Mutating a minibinder against a Clostridium head-tail connector protein

The target is a head-tail connector protein from Clostridium, possibly a single domain of it: MAGTLFDRVKLALRIRNSAFDDDEVQPIIDACKMDLKLSNVNKAEDDDPLIQRAVILYAKGMFGYSEDSEKFMKAYEFQKASLSVSPDYNMKGGG

The starting minibinder is: QPSPMSLSAFSRRELRELLRAALFIARRYRRARARGNRDAIRRYQPFFSRLPPEIQRFLARFRR

Backbone model:
Amino acid sequence: MAGTLFDRVKLALRIRNSAFDDDEVQPIIDACKMDLKLSNVNKAEDDDPLIQRAVILYAKGMFGYSEDSEKFMKAYEFQKASLSVSPDYNMKGGG
Amino acid sequence: QPSPMSLSAFSRRELRELLRAALFIARRYRRARARGNRDAIRRYQPFFSRLPPEIQRFLARFRR
């Protein structure tokens, strides 16, 4: 598996802070998915490259402690807005 | 524009997941407040403002 979402987020955060707690990785992913859902991004599969990119940007911007955090958050907001207007992602659960 | 969400937009499972995520961020928000980390406080704030108002009121004490 080409780097699970969990592993990618873990790597992204550990580059910024080598003491980062692995137990916070999944809660960060879950928080991002809820932030996406709050913006009508209802389809968020872990193996979808656009979702992976969004979660990575979110993790770096929200929980990274670097001077680039603002740039990551702006990129995340742009990606989220793009997904929110896409029919492939904004449809409520199809059942 | 912010996308305010009503409670009725969520299934019970989704509300459980939303609350878990909100409490996680609220704990980190409190930590940022205790440290005076204004940048982190600013980054967490938009998430809270999009929550259903009922959840926002419930969490208000966790953000202070």
């Amino acid at each position: 598996m080409a780097g699970t979402l969990f592993d990618r987020v873990k790597l992204a955060l550990r580059i910024r802070n080598s003491a980062f707690d692995d137990d916070e990785v999944q809660p960060i992913i879950d928080a991002c998915k809820m932030d996406l859902k709050l913006s009508n991004v209802n389809k968020a599969e872990d193996d979808d490259p656009l979702i992976q990119r969004a979660v990575i940007l979110y993790a770096k911007g929200m929980f990274g402690y670097s001077e680039d955090s603002e740039k990551f958050m702006k990129a995340y907001e742009f990606q989220k807005a793009s997904l929110s207007v896409s029919p492939d992602y904004n449809m409520k659960g199809g059942g | 524009q912010p996308s305010p969400m009503s409670l009725s937009a969520f299934s019970r499972r989704e509300l459980r997941e939303l609350l878990r995520a909100a409490l996680f961020i609220a704990r980190r928000y409190r930590r940022a407040r205790a440290r005076g980390n204004r940048d982190a406080i600013r980054r967490y704030q938009p998430f809270f403002s999009r929550l259903p108002p009922e959840i926002q009121r419930f969490l208000a004490r966790f953000r202070r």

All structures and binding effects described here are computational estimates that only experiments could confirm.

Mutant 1. R38P leaves predicted affinity about the same. Neither arginine nor proline makes a lasting target contact from this spot in the binder's second helix, which may be why the swap matters so little. The starting design remains the current lead.

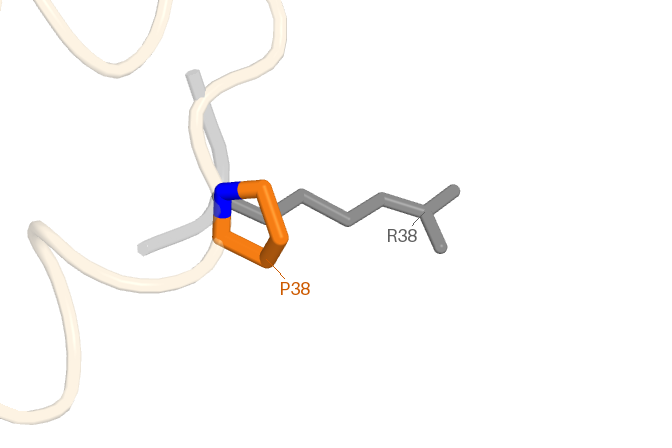
R38P has no target residue near enough to draw; close-ups show the old side chain in gray, the new one in orange and target residues in blue. These views use one predicted model apiece and draw its polar contacts as dashes; the description keeps to bonds found in a majority of the models.

Mutant 2. L18Q with I25P is predicted to diminish binding sharply. In the current lead's first helix, Leu18 rests against target Met34 and Leu38, and Ile25 against target Ala31 and Phe63. The mutant cannot be placed reliably on the target. A polar glutamine on a hydrophobic patch and a proline within a helix are both plausible causes.

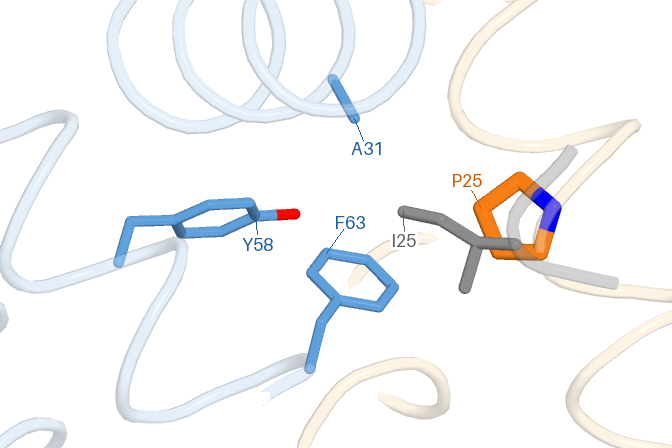
I25P is overlaid on the earlier design's pose, with target Ala31, Tyr58 and Phe63.

Mutant 3. N37V gives a far poorer predicted binder, with no well-defined bound position. Binder Asn37 lies in a loop and only grazes target Tyr65, so the contacts do not explain the loss. Asparagine can adopt backbone shapes that valine resists, and the loop may need one.

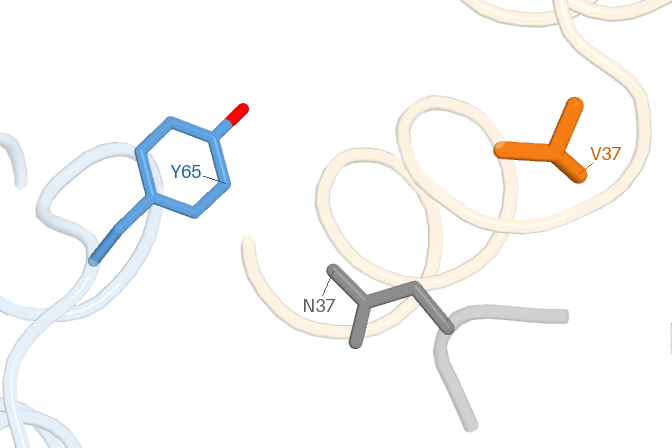
N37V is laid onto the earlier design's pose, beside target Tyr65.

Mutant 4. With F47R, predicted affinity is much lower. Phe47, in the binder's second helix, lies against target Leu38, while the arginine version finds no convincing fit. Putting a charge where an aromatic ring meets a nonpolar side chain is probably costly.

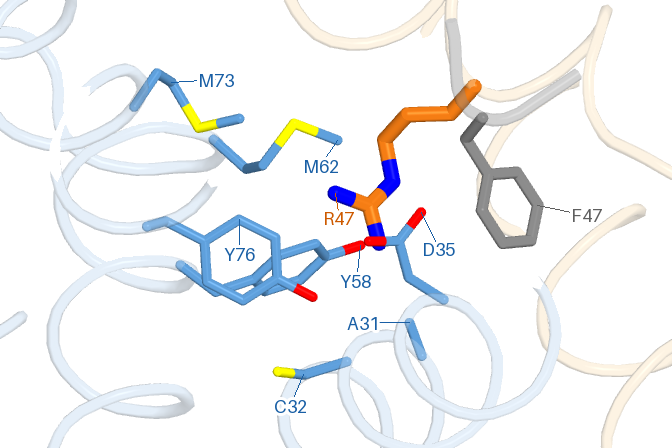
F47R is superimposed on the earlier design's pose, among target residues including Asp35, Tyr58 and Met62.

Mutant 5. A40K and I41V together are predicted to boost binding. Binder Ala40 has no consistent partner, whereas Lys40 reaches from the second helix to brush target Met62, Phe63, Gly64 and Tyr65. Binder position 41 makes no regular contact before or after. The added reach may help, though the two mutations are not tested separately. Both carry forward in what is now the current lead.

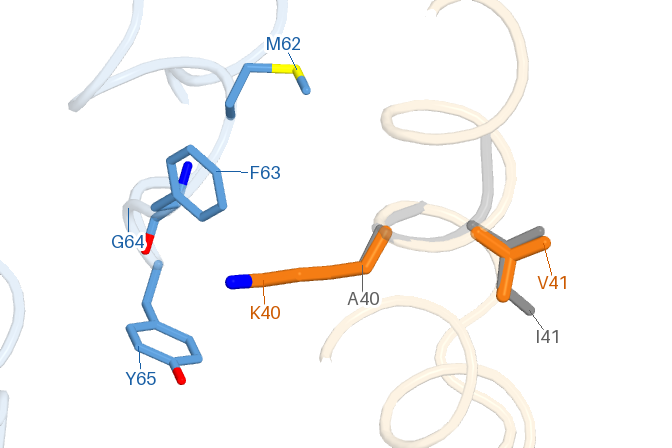
A40K and I41V are shown with target Met62, Phe63, Gly64 and Tyr65.

Mutant 6. M5S plus F10S makes a much poorer predicted binder whose placement is uncertain. In the current lead, the loop residues Met5 and Phe10 lean on target Leu38 and Lys37, respectively. Small, polar serines presumably cannot supply that nonpolar cover, although either mutation might account for most of the loss.

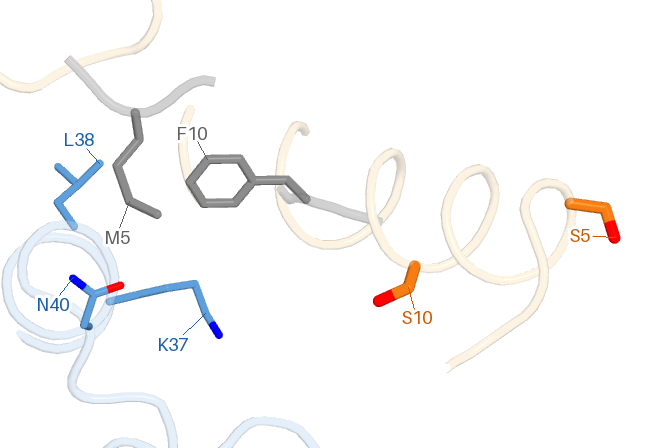
M5S and F10S are overlaid on the earlier design's pose, near target Lys37, Leu38 and Asn40.

Mutant 7. F24S lowers predicted affinity. Phe24, in the binder's first helix, nestles against target Pro27, Ile28 and Phe63, while Ser24 instead forms a hydrogen bond with target Glu24. Other contacts shift too: binder Ala21 and Ile25 lose their packing with target Met34 and Ala31, and binder Glu17 approaches the like-charged target Asp30. The hydrogen bond seems a poor trade for the ring.

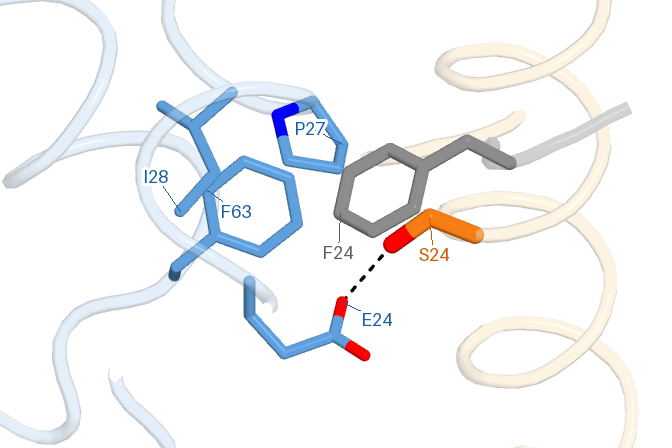
F24S is shown with target Glu24, Pro27, Ile28 and Phe63.

Mutant 8. When R28G is paired with Y44M, predicted affinity is far lower. Binder Arg28 forms a salt bridge with target Glu24 and touches target Phe63, while binder Tyr44 presses against target Met62 and hydrogen-bonds to its backbone. No dependable bound structure emerges for the mutant. Glycine may loosen the first helix, and methionine lacks tyrosine's ring and hydroxyl, but their effects cannot be separated here.

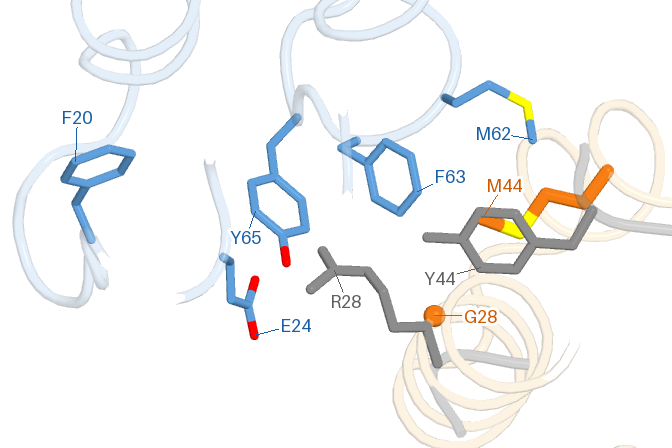
Y44M and R28G appear with target Phe20, Glu24, Met62, Phe63 and Tyr65.

Mutant 9. E14F with R31N is predicted to diminish binding greatly, leaving the binder's position unresolved. Both sites are in the binder's first helix, where Glu14 forms a salt bridge with target Lys37 and Arg31 has no stable partner in the current lead. The lost charge pair is a likely factor, though this double mutant does not isolate it.

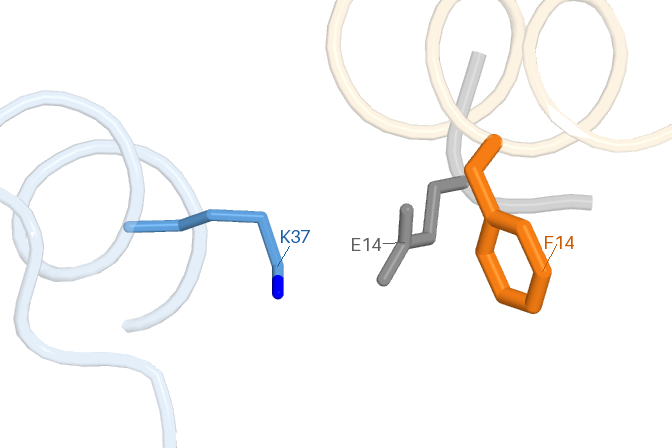
E14F is laid onto the earlier design's pose, next to target Lys37.

Mutant 10. E14K alone yields a far poorer predicted binder with no trustworthy docking arrangement. Binder Glu14 both packs against target Lys37 and complements its charge. A lysine here would probably turn that attraction into repulsion.

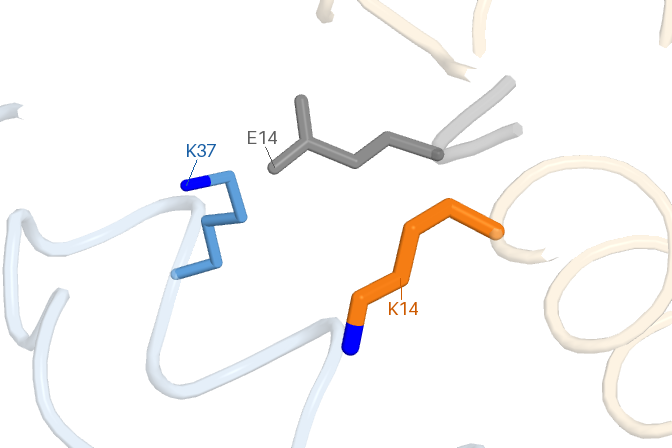
E14K is shown with target Lys37.

Mutant 11. For F24I combined with I25F, predicted affinity is much lower, and the modelled complex is uncertain. Binder Phe24 covers target Pro27 and Ile28, binder Ile25 meets target Ala31, and both touch target Phe63. Exchanging the two preserves overall hydrophobicity, so this surface appears to need a particular shape in a particular place.

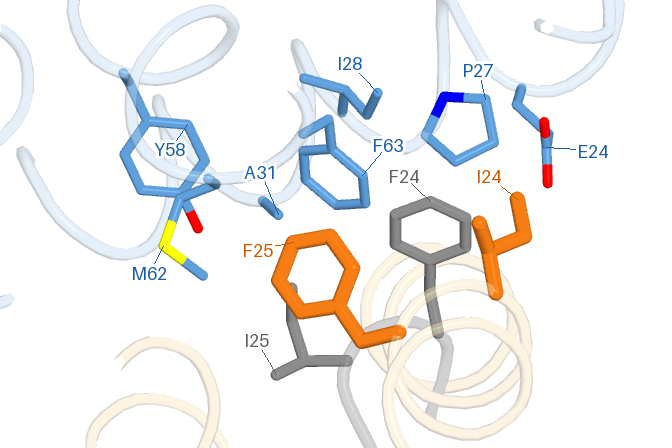
I25F and F24I appear among target residues including Pro27, Ile28, Ala31 and Phe63.

Mutant 12. L18W and R28N produce a much poorer predicted binder. Binder Trp18 keeps leucine's contact with target Met34 and adds target Leu38, while binder Asn28 still touches target Phe63 but loses the salt bridge to target Glu24. Elsewhere, binder Phe47 parts from target Asp35 and Leu38, and binder Ala21 from target Met34. The bulky tryptophan may displace neighboring contacts, or asparagine may weaken the helix.

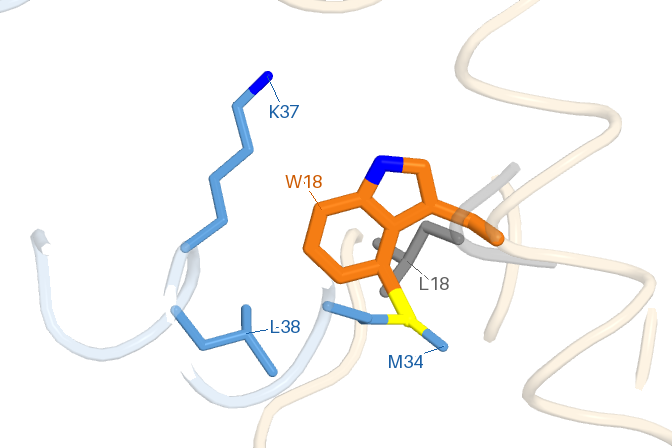
L18W is shown with target Met34, Lys37 and Leu38.

Mutant 13. R50W is predicted to diminish binding severely. From the binder's second helix, Arg50 lies against target Leu38, forms a salt bridge with target Asp35, and hydrogen-bonds to that residue's backbone and to target Ser39. The mutant has no clear bound orientation, perhaps because a broad, rigid ring cannot fit where a flexible polar side chain does.

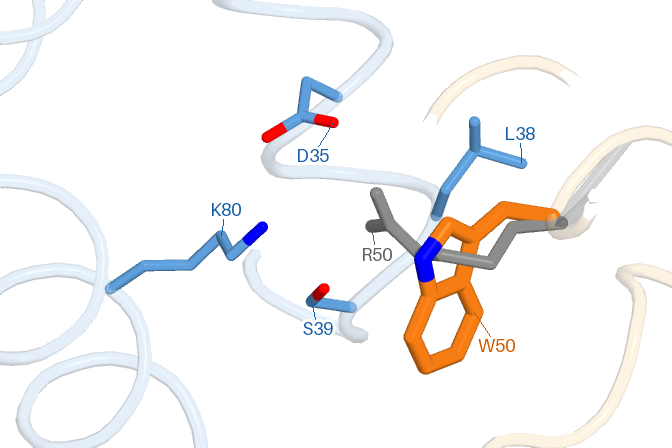
R50W is overlaid on the earlier design's pose, with target Asp35, Leu38, Ser39 and Lys80.

Mutant 14. With E14H, predicted affinity is far lower and no reliable complex results. Histidine is polar but mostly neutral, so it cannot reproduce binder Glu14's salt bridge with target Lys37. Together with the phenylalanine and lysine mutants, this suggests that the negative charge matters.

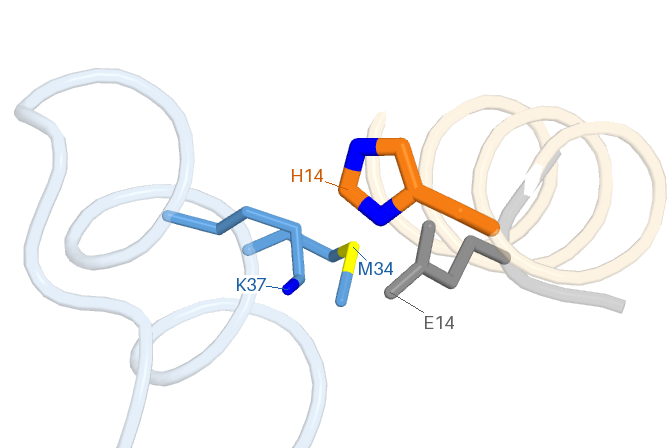
E14H is superimposed on the earlier design's pose, near target Met34 and Lys37.

Mutant 15. R28A with R43A gives a better predicted binder. Binder Ala28 keeps contact with target Phe63 but gives up the salt bridge to target Glu24. Binder Ala43 stays against target Met62, losing arginine's contact with target Met73 and its hydrogen bond to the backbone of target Gly61. Meanwhile, binder Lys40 settles onto target Met62 and hydrogen-bonds to the backbone of target Gly64, although binder Arg50 loses its bonds to target Asp35 and binder Asp39 nears the like-charged target Glu70. Small, helix-favoring alanines may allow a closer fit that outweighs the lost polar contacts. Both mutations join the current lead.

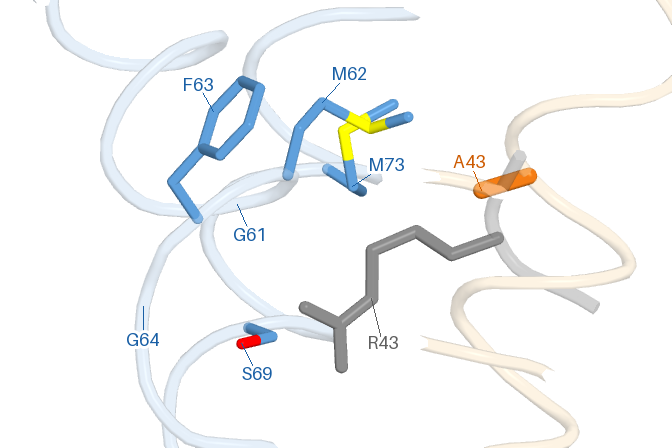
R43A appears among target residues including Gly61, Met62 and Met73.

Mutant 16. L18M plus F24I lowers predicted affinity steeply, and the binder's placement becomes doubtful. In the current lead, Leu18 touches target Met34, and Phe24 spans target Glu24, Pro27, Ile28, Ala31 and Phe63. Isoleucine probably cannot cover that broad patch, though the more flexible methionine may also contribute.

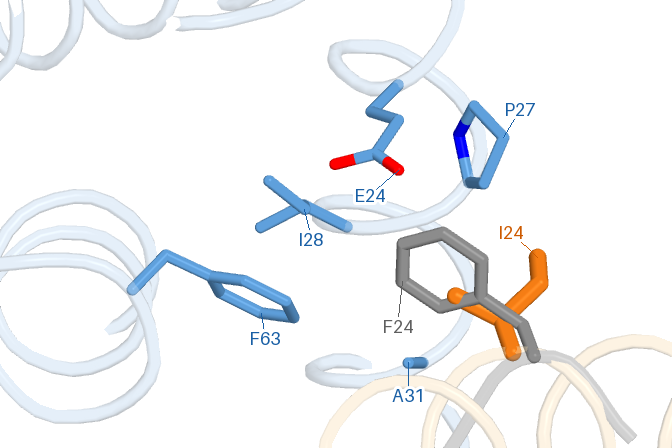
F24I is laid onto the earlier design's pose, with target Glu24, Pro27, Ile28, Ala31 and Phe63.

Mutant 17. F24I, this time with A28I, makes a far poorer predicted binder that lacks a settled position on the target. The binder loses the broad packing of its Phe24 and puts a branched side chain where its Ala28 meets target Phe63. Crowding is possible, but every mutant lacking binder Phe24 has fared worse, which suggests that the ring matters.

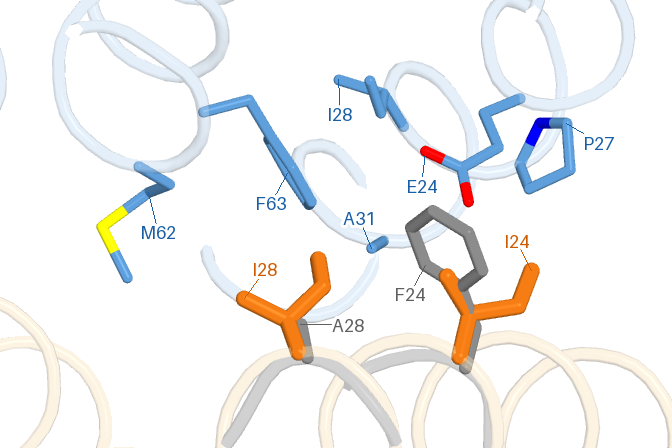
F24I and A28I are overlaid on the earlier design's pose, near target residues including Pro27, Ile28 and Phe63.

Mutant 18. K40L is predicted to boost binding. Binder Leu40 gives up lysine's hydrogen bond to the backbone of target Gly64, keeps contact with target Met62 and adds target Met73. A nonpolar side chain likely suits these methionines better than a charged one. This mutant becomes the current lead.

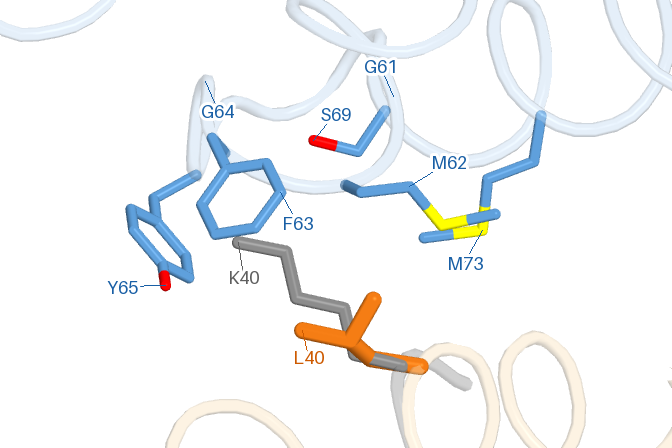
K40L is shown among target residues including Met62, Gly64 and Met73.

The best design overall carries R28A, A40L, I41V and R43A relative to the start. It is a far better predicted binder than the starting design, and its interface is modelled with confidence.

Its sequence is: QPSPMSLSAFSRRELRELLRAALFIARAYRRARARGNRDLVRAYQPFFSRLPPEIQRFLARFRR

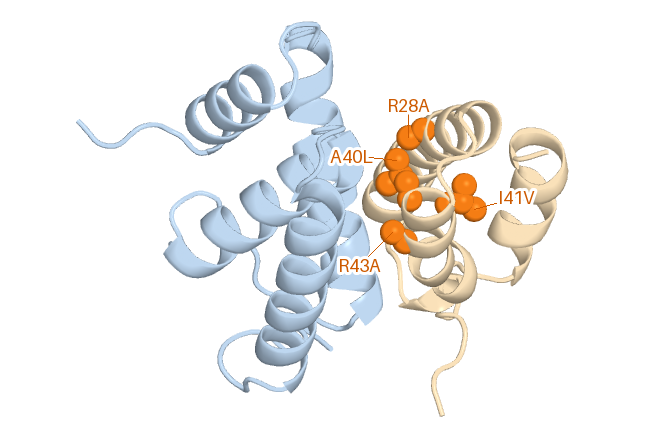
The whole final complex shows the target in pale blue and the binder in pale orange, with side chains that differ from the start as orange spheres.

For this target, the predictions favor a largely hydrophobic binder face with carefully matched side-chain sizes. On the binder's first helix, that means aromatic Phe24 over target Pro27, Ile28, Ala31 and Phe63, supported by aliphatic binder residues Leu18, Ala21 and Ile25. An acidic residue at binder position 14 is favored opposite target Lys37. Around target Lys37 and Leu38, the predictions favor keeping the binder's nonpolar Met5, Phe10 and Phe47 and its long, flexible Arg50. Near target Met62, Phe63 and Met73, they favor binder Leu40 and Tyr44, with alanines at binder positions 28 and 43. Several of these preferences, including the alanines, rest on paired mutations, and binder Ala21 is never varied.

The predictions disfavor polar or charged replacements for the binder's hydrophobic contacts, a bulky ring at its position 50, and valine in place of its loop residue Asn37. Proline and glycine in the contacting stretch of the first helix also look risky. Apart from the charge pair with target Lys37, several salt bridges and hydrogen bonds appear dispensable when nonpolar packing is preserved.